The target was a DUF503 domain-containing protein from Gammaproteobacteria. Its site was mostly helical, with a stretch rich in lysine and arginine lying beside a patch of small and hydrophobic residues.

Target sequence: MNVALLKIEFYLSGCRSLKEKRRRLQGIRDKYGRAANVAVCESDHQDTHQRAQWCFVATASSADVVDRTLSDIERSLQLGVDAEMVGAHRQWL

The binder was an antibody Fv, starting from: VH: QVQLQESGPGLVKPSQTLSLTCSFSGFSLSTGFAVVGWIRQPSGKGLEWLAHIWWDDDKYYNPSLKSRLTISKDTSKNQVSLKITSVTAADTAVYFCARLSIGIGALDSWGQGTLVTVSS VL: DIQMTQSTSSLSASVGDRVTITCRASQSVDDDLNWYQQKPGKAVKLLIYWADSLYSGVPSRFSGSGSGTDYTLTISSLQQEDFATYFCQQKQNNLWTFGQGTKLEIK

Predicted starting complex, target first:
């Protein structure tokens, strides 16, 4: 069993409400909220309009699969979310 | 300019498999930018979601129809296909494909639809 | 699964009227609610996304409101070209559901 954490920090330029923040980040919940081998949550900045932190935990029988899974998430969110990724941290658990 | 166009057989006999193709341009399913879905509308009725497919081949199906549906994509051809097995008269409808834009979370581009009639 | 109910299937109004179309979800959709317009012989068009955001190119007489389970589409001054059927849609949990539609007929 291989398990790793990916923590991503977002900056949401021009975001003026928690409603707008939920809209701009909804793609994360839509894509990963029910994924079988990934757990996801908003882990900080819940009440801040222009900041968000999201955590992803991936599991697999192969370390390479876990690493590719988290790398795919990071790339997809960097390209597909209406927010600037300002930090990304990985930690094997 | 995003465009989607459905193609299908027009007429299908009961118990056969209905095959539909959505050809699109102006976007790609090679990265995490879009989702393509199939929606149908029987004459005089509402819109019914059938299936959709994410850029990474993640697939979702209407639970009431799941055993009869197969969605697939061919990224190199910018095509998404839907198969419906064991068709009946209840499958007679206009079939639409549409793109869900992840940036806004809505179906912002639809094809014009293609009529499929299941004739007994 | 989430069911979407548009309680009014058909609505008649005159040019210039203010029209309101309602949509109710069987559980909260957390503002993730879209509105579409369908005219015979034309492609379906997105009007409103995320409950109240106006899609690019849609006339400003269209607006959306609501939260939780109850949502509305408003046309502030009905025009002749607004004769159409209107659908709400939700997409929670990758299971898309449309309301049954409200047909707007102009007197």
């Amino acid at each position: 069993m291989n398990v790793a954490l990916l923590k991503i920090e977002f900056y949401l330029s021009g975001c003026r409400s928690l409603k707008e923040k939920r809209r701009r980040l909804q793609g994360i919940r839509d894509k990963y909220g029910r994924a079988a081998n990934v757990a996801v949550c908003e882990s900080d900045h819940q009440d801040t309009h222009q900041r968000a932190q999201w955590c992803f935990v991936a599991t697999a029988s192969s370390a390479d699969v876990v690493d590719r899974t988290l790398s795919d998430i990071e790339r997809s969110l960097q390209l597909g979310v209406d927010a600037e990724m300002v930090g990304a941290h990985r930690q094997w658990l | 300019q995003v465009q989607l166009q459905e193609s299908g057989p027009g007429l299908v006999k009961p118990s056969q498999t209905l095959s539909l193709t959505c050809s699109f341009s102006g976007f790609s399913l090679s990265t995490g930018f879009a989702v393509v879905g199939w929606i149908r509308q029987p004459s005089g009725k509402g819109l019914e979601w059938l299936a959709h497919i994410w850029w990474d081949d993640d697939k979702y199906y209407n639970p009431s129809l799941k055993s009869r549906l197969t969605i697939s994509k061919d990224t190199s051809k910018n095509q998404v296909s839907l198969k419906i097995t064991s068709v009946t008269a209840a499958d007679t409808a206009v079939y639409f494909c549409a793109r869900l834009s992840i940036g806004i979370g809505a179906l912002d581009s639809w094809g014009q639809g293609t009529l499929v009639t299941v004739s007994s | 699964d989430i069911q979407m109910t548009q309680s009014t299937s058909s609505l008649s109004a005159s040019v210039g009227d203010r029209v309101t179309i309602t949509c109710r979800a069987s559980q909260s959709v957390d503002d993730d609610l879209n509105w579409y317009q369908q005219k015979p012989g034309k492609a379906v068009k997105l009007l409103i996304y995320w409950a109240d955001s106006l899609y690019s190119g849609v006339p400003s007489r269209f607006s959306g409101s609501g939260s939780g389970t109850d949502y509305t589409l408003t046309i502030s001054s009905l025009q002749q070209e607004d004769f159409a059927t209107y659908f709400c849609q939700q997409k929670q949990n990758n299971l898309w559901t449309f309301g049954q539609g409200t047909k707007l007929e102009i007197k």

All structures and binding effects described here were predicted, and none was measured. Residues are numbered sequentially along each chain, without an antibody numbering scheme. Each candidate was built on and compared with the baseline, the best design up to that point.

Light K91S + N93Y, both in CDR-L3, was predicted to bind far more weakly than the starting design. Light K91 had formed a salt bridge with target D30, and light N93 had rested against target R34. The candidate could not be placed reliably, so the cost may have come from the lost charge, the added bulk or both.

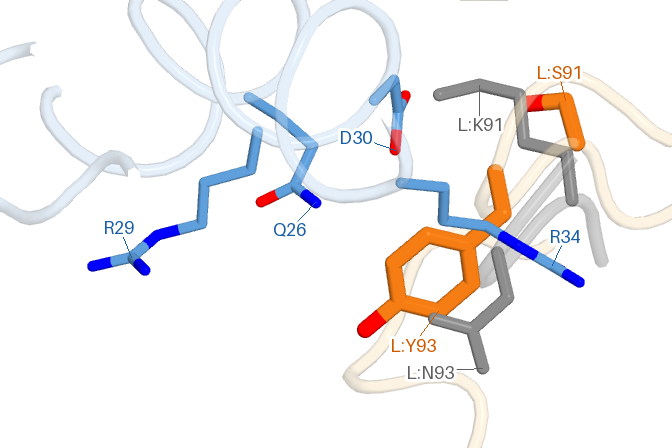
Light K91S + N93Y near target Q26, R29, D30 and R34, with old side chains in gray, new ones in orange and target residues in blue. These views use one predicted model apiece and draw its polar contacts as dashes; a bond that most other predictions lack is treated as absent in the text.

Heavy W54E, in CDR-H2, lowered predicted affinity. The tryptophan had lain against target D30 and K31, and no dependable pose emerged without it. Glutamate probably supplied too little packing surface, and it may have been repelled by target D30.

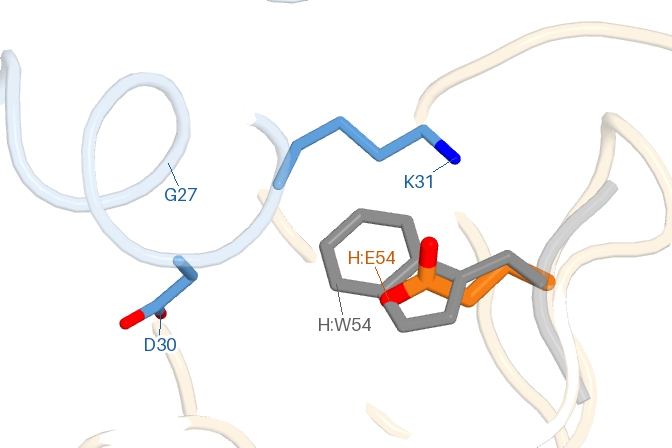
Heavy W54E, overlaid on the earlier design's pose, with target G27, D30 and K31.

Heavy W55N + light D31W + light W50D underperformed in silico. Heavy W55 in CDR-H2 had contacted target K31 and S76, light D31 in CDR-L1 had paired with target R22, and light W50 in CDR-L2 had covered target R22, R23 and Q26. The new arrangement was uncertain, but removing both tryptophans plausibly cost substantial packing.

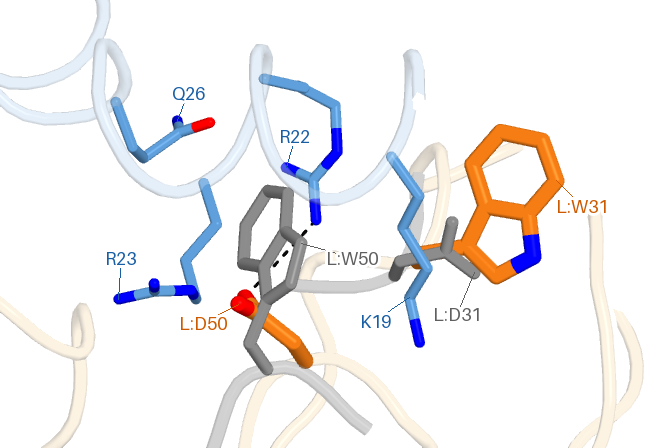
Light W50D and D31W with target K19, R22, R23 and Q26.

Heavy L100N + G103D + G105Q, all in CDR-H3, outperformed the starting design in silico and became the baseline. Heavy Q105 reached target Q26, where glycine had made no lasting contact. Heavy D103 kept a backbone hydrogen bond to target R23 despite sitting near the like-charged target D82, and heavy N100 stayed out of steady contact. Heavy F33 in CDR-H1 traded target L79 for G27, L77 and V81, while light K91 lost its salt bridge. The added packing may explain the gain, though no mutation was isolated.

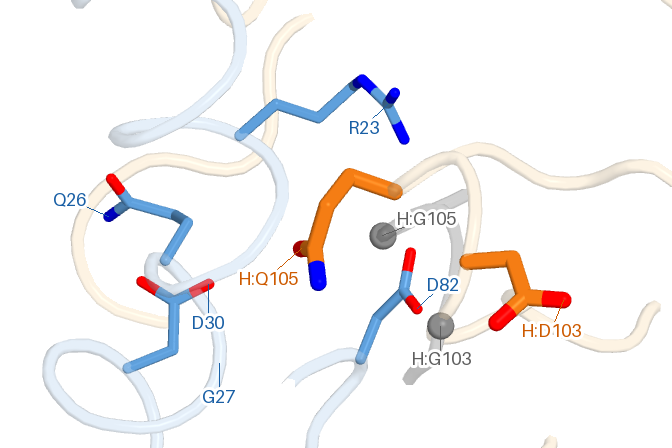
Heavy G103D and G105Q with target R23, Q26, G27, D30 and D82.

With heavy F33I + heavy I102H + light A51Y, predicted affinity fell. Heavy F33 had contacted target G27, K31, L77, G80 and V81, but isoleucine reached only G80. Heavy H102 in CDR-H3 gained a hydrogen bond to the target G80 backbone, and light Y51 in CDR-L2 leaned on target K19. These additions apparently could not make up for the missing ring.

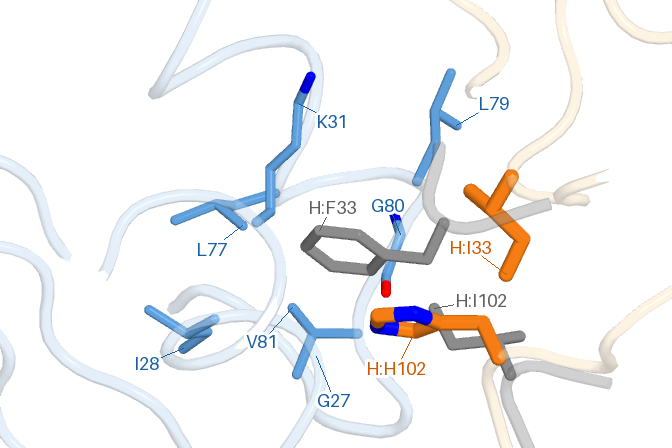
Heavy F33I and I102H with target G27, K31, L77, G80 and V81.

Heavy W54Y + light D30G + light D52G underperformed by a wide margin in silico. It shrank the ring beside target D30 and K31, removed a glancing CDR-L1 contact with target R22, and deleted the CDR-L2 carboxylate paired with target K19. With no trustworthy pose, these effects could not be separated.

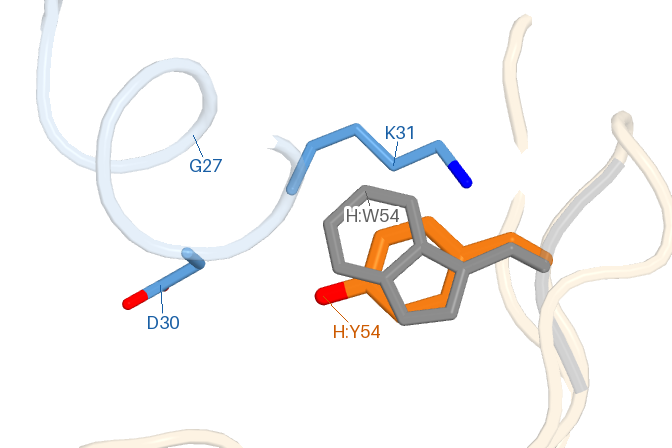
Heavy W54Y, overlaid on the earlier design's pose, with target G27, D30 and K31.

Heavy Q105L was predicted to bind much more weakly. The glutamine had sat against target Q26, and the leucine candidate had no well-defined placement. Leucine is similar in size but branched and nonpolar, which suggested that this spot needed glutamine's reach or its polar amide.

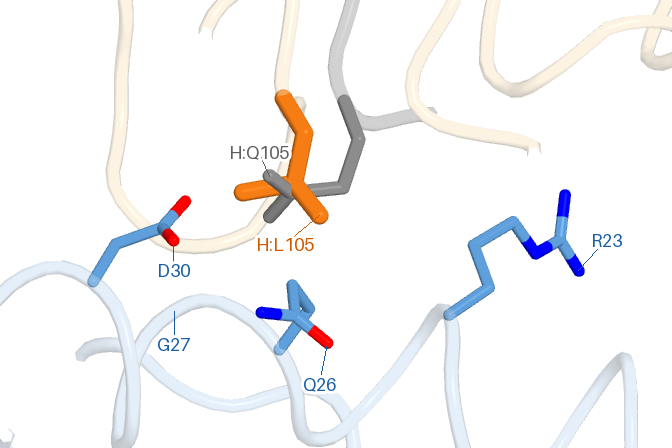
Heavy Q105L with target R23, Q26, G27 and D30.

Heavy G32A, in CDR-H1, raised predicted affinity and was carried forward. Glycine had only grazed target G80, whereas alanine settled against target S76. The methyl group probably filled a small gap and may have stiffened the loop, outweighing the loss of a hydrogen bond from light W50 to the target K19 backbone.

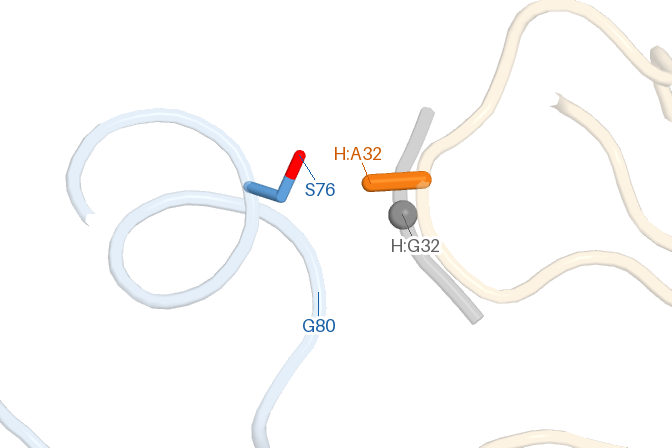
Heavy G32A with target S76 and G80.

With heavy F33Y + W54Q, predicted affinity fell sharply. The binder shifted, and the tyrosine met only target L79 and G80, giving up the phenylalanine's contacts with target G27, K31, Y32, S76, L77 and V81. Heavy Q54 hydrogen-bonded to target K31 in place of the tryptophan's packing, and heavy A32 left target S76. New contacts elsewhere seemed a poor exchange for the original aromatic fit.

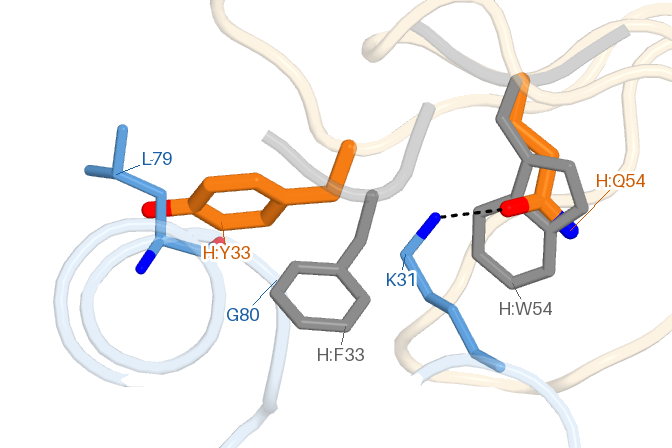
Heavy F33Y + W54Q with target K31, L79 and G80, the old binder superimposed on the new pose.

Heavy W55L + light D52E + light N93W performed about the same in silico, so the baseline stood. Light E52 preserved the salt bridge to target K19, heavy L55 met target L79 instead of K31, and light W93 spread over target R29, G33 and R34. The pose moved, taking heavy F33 off target G27 and K31 and heavy A32 off target S76. Gains and losses appeared to cancel.

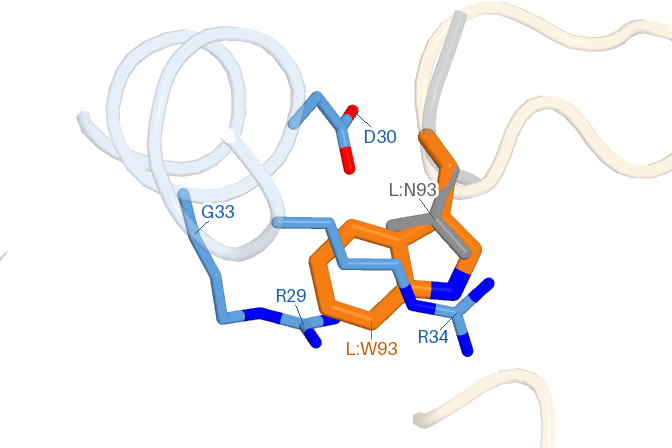
Light N93W with target R29, D30, G33 and R34, the old binder superimposed on the new pose.

Heavy S101N + I102N, in CDR-H3, was predicted to bind far more tightly and became the baseline. Isoleucine had merely brushed target G80, but heavy N102 hydrogen-bonded to its backbone, which glycine leaves accessible. Heavy position 101 had no stable contact before or after. Hydrogen bonds involving backbone atoms also appeared between heavy Q105 and target R23, light D30 and target R22, and light W50 and target K19. Together the mutations may have improved the seating of both chains.

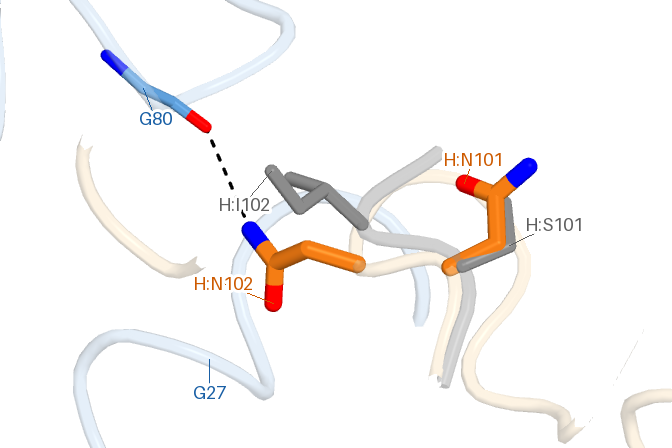
Heavy S101N + I102N with target G27 and G80.

Predicted affinity dropped steeply with heavy Q105G + light D30S. Glycine gave up the hydrogen bond to the target R23 backbone and only skimmed target Q26 and D30. Light S30 bonded to target R34 instead of R22, and heavy N102 lost its bond to target G80. Despite a new salt bridge from light D32 to target R22, the candidate seemed to lose the favorable CDR-H3 arrangement.

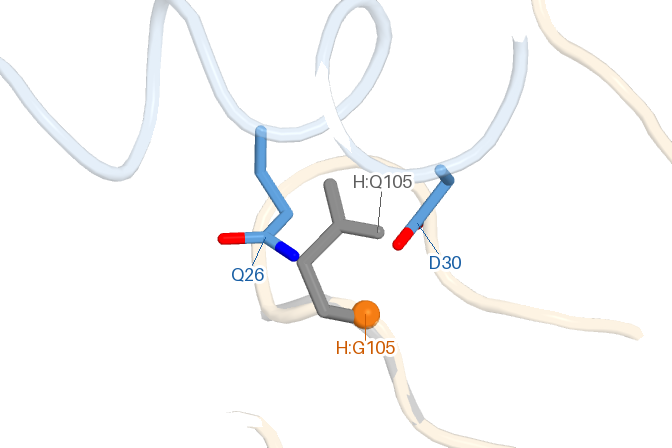
Heavy Q105G with target Q26 and D30, the old binder superimposed on the new pose.

Heavy F33Y + N102Y greatly underperformed in silico. Heavy Y33 retained most of the phenylalanine's contacts but lost target G27. Heavy Y102 lay against target G27 and V81 and bonded to the backbone of target R24 instead of G80, while heavy Q105 and light D30 lost their hydrogen bonds. The larger side chains may have crowded one patch and disturbed the polar contacts around it.

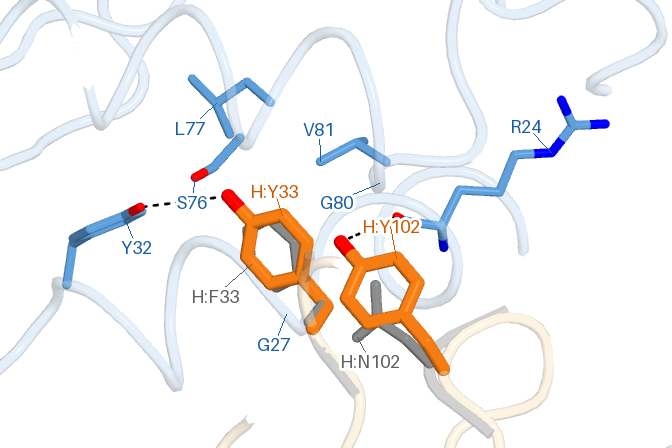
Heavy F33Y + N102Y with target R24, G27, Y32, L77, G80 and V81.

Heavy A32S + light D31W left predicted affinity essentially unchanged and was not kept. Serine still touched target S76, and tryptophan replaced salt bridges to target K19 and R22 with packing against the same residues. Light D30 picked up a salt bridge to target R22, which may have compensated.

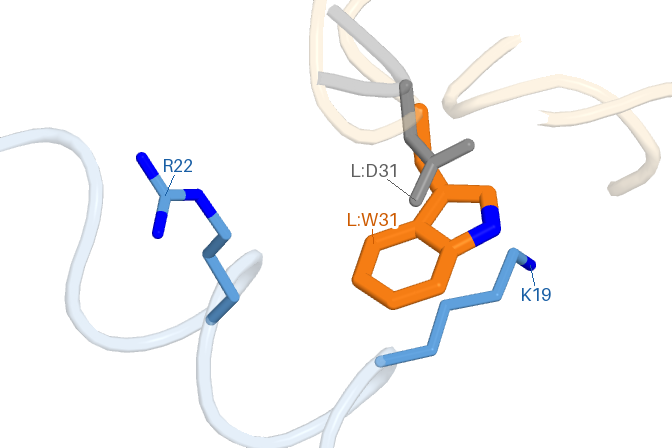
Light D31W with target K19 and R22.

Heavy A32K + F33G + N102Y was predicted to bind far more weakly. Lysine met target L79 rather than S76, glycine kept none of the ring's contacts, and tyrosine exchanged the target G80 hydrogen bond for contact with target G27 and V81. Emptying the phenylalanine's position was a likely contributor, though it was not tested alone.

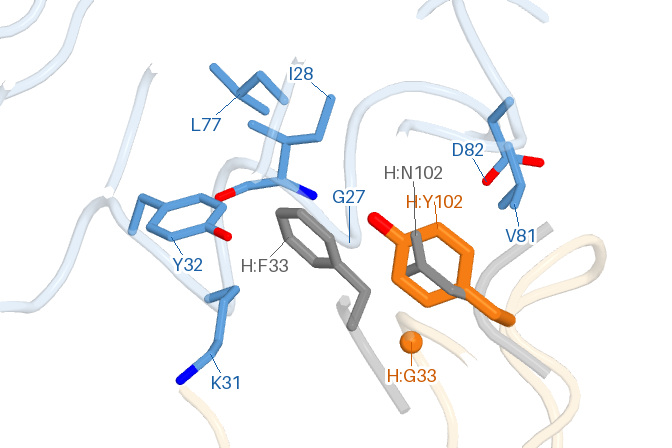
Heavy F33G and N102Y with target G27, K31, Y32, L77 and V81.

Heavy F33N + heavy W55L + light D30G caused a large fall in predicted affinity. It removed aromatic rings that had both contacted target K31 and S76, and put a flexible glycine where the light chain had bonded to target R22. The complex could not be modelled with confidence, leaving lost packing as only a plausible explanation.

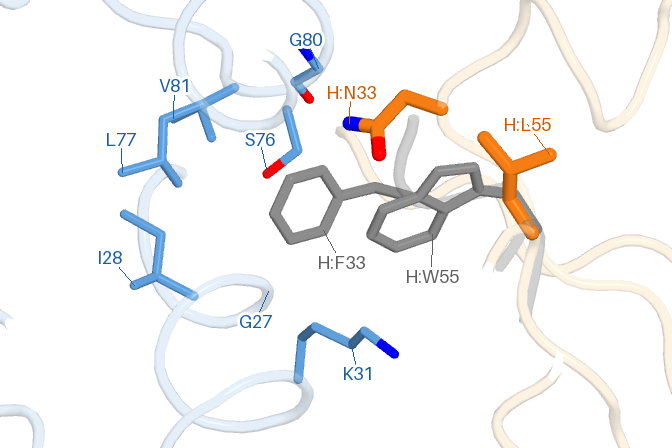
Heavy F33N and W55L, overlaid on the earlier design's pose, with target G27, K31, S76, L77, G80 and V81.

The best design overall carried heavy G32A + L100N + S101N + I102N + G103D + G105Q with an unchanged light chain. It was predicted to bind far more tightly than the start, with a confidently modelled interface.

Final sequence: VH: QVQLQESGPGLVKPSQTLSLTCSFSGFSLSTAFAVVGWIRQPSGKGLEWLAHIWWDDDKYYNPSLKSRLTISKDTSKNQVSLKITSVTAADTAVYFCARNNNDIQALDSWGQGTLVTVSS VL: DIQMTQSTSSLSASVGDRVTITCRASQSVDDDLNWYQQKPGKAVKLLIYWADSLYSGVPSRFSGSGSGTDYTLTISSLQQEDFATYFCQQKQNNLWTFGQGTKLEIK

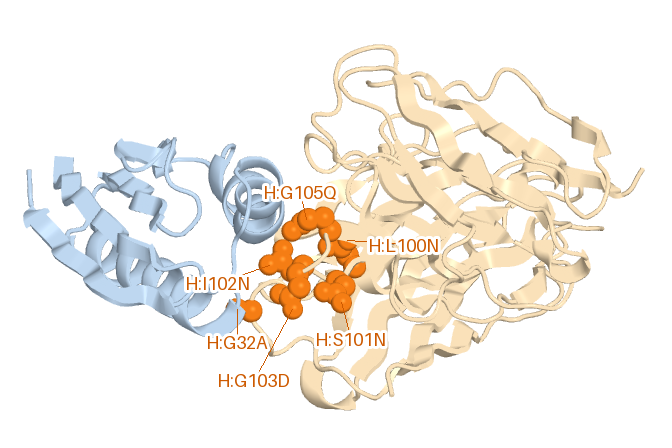
The final complex, with the target in pale blue, the binder in pale orange and side chains that differ from the start as orange spheres.

The predictions favored phenylalanine at heavy 33, spanning target G27, K31, Y32, S76, L77, G80 and V81, with a small side chain such as alanine at heavy 32. Every candidate that replaced the phenylalanine underperformed, even with tyrosine, although each carried other mutations. Single mutations supported tryptophan at heavy 54, against target D30 and K31, and glutamine at heavy 105, against target R23 and Q26. Asparagines at heavy 101 and 102 were favored as a pair, the latter bonding to the target G80 backbone.

Around this core, the preferred design met the target's basic residues with acids and aromatics. Heavy D56 and D58, never varied, paired with target K31. Light D31 paired with target K19 and R22, light D52 with target K19, and light W50 lay across that basic stretch. Heavy 55 and light 31, 52 and 93 tolerated changes in some combinations, without a net gain. The predictions argued against an acid at heavy 54, leucine or glycine at heavy 105, bulky rings at heavy 102, and removing several aromatic or acidic contacts at once.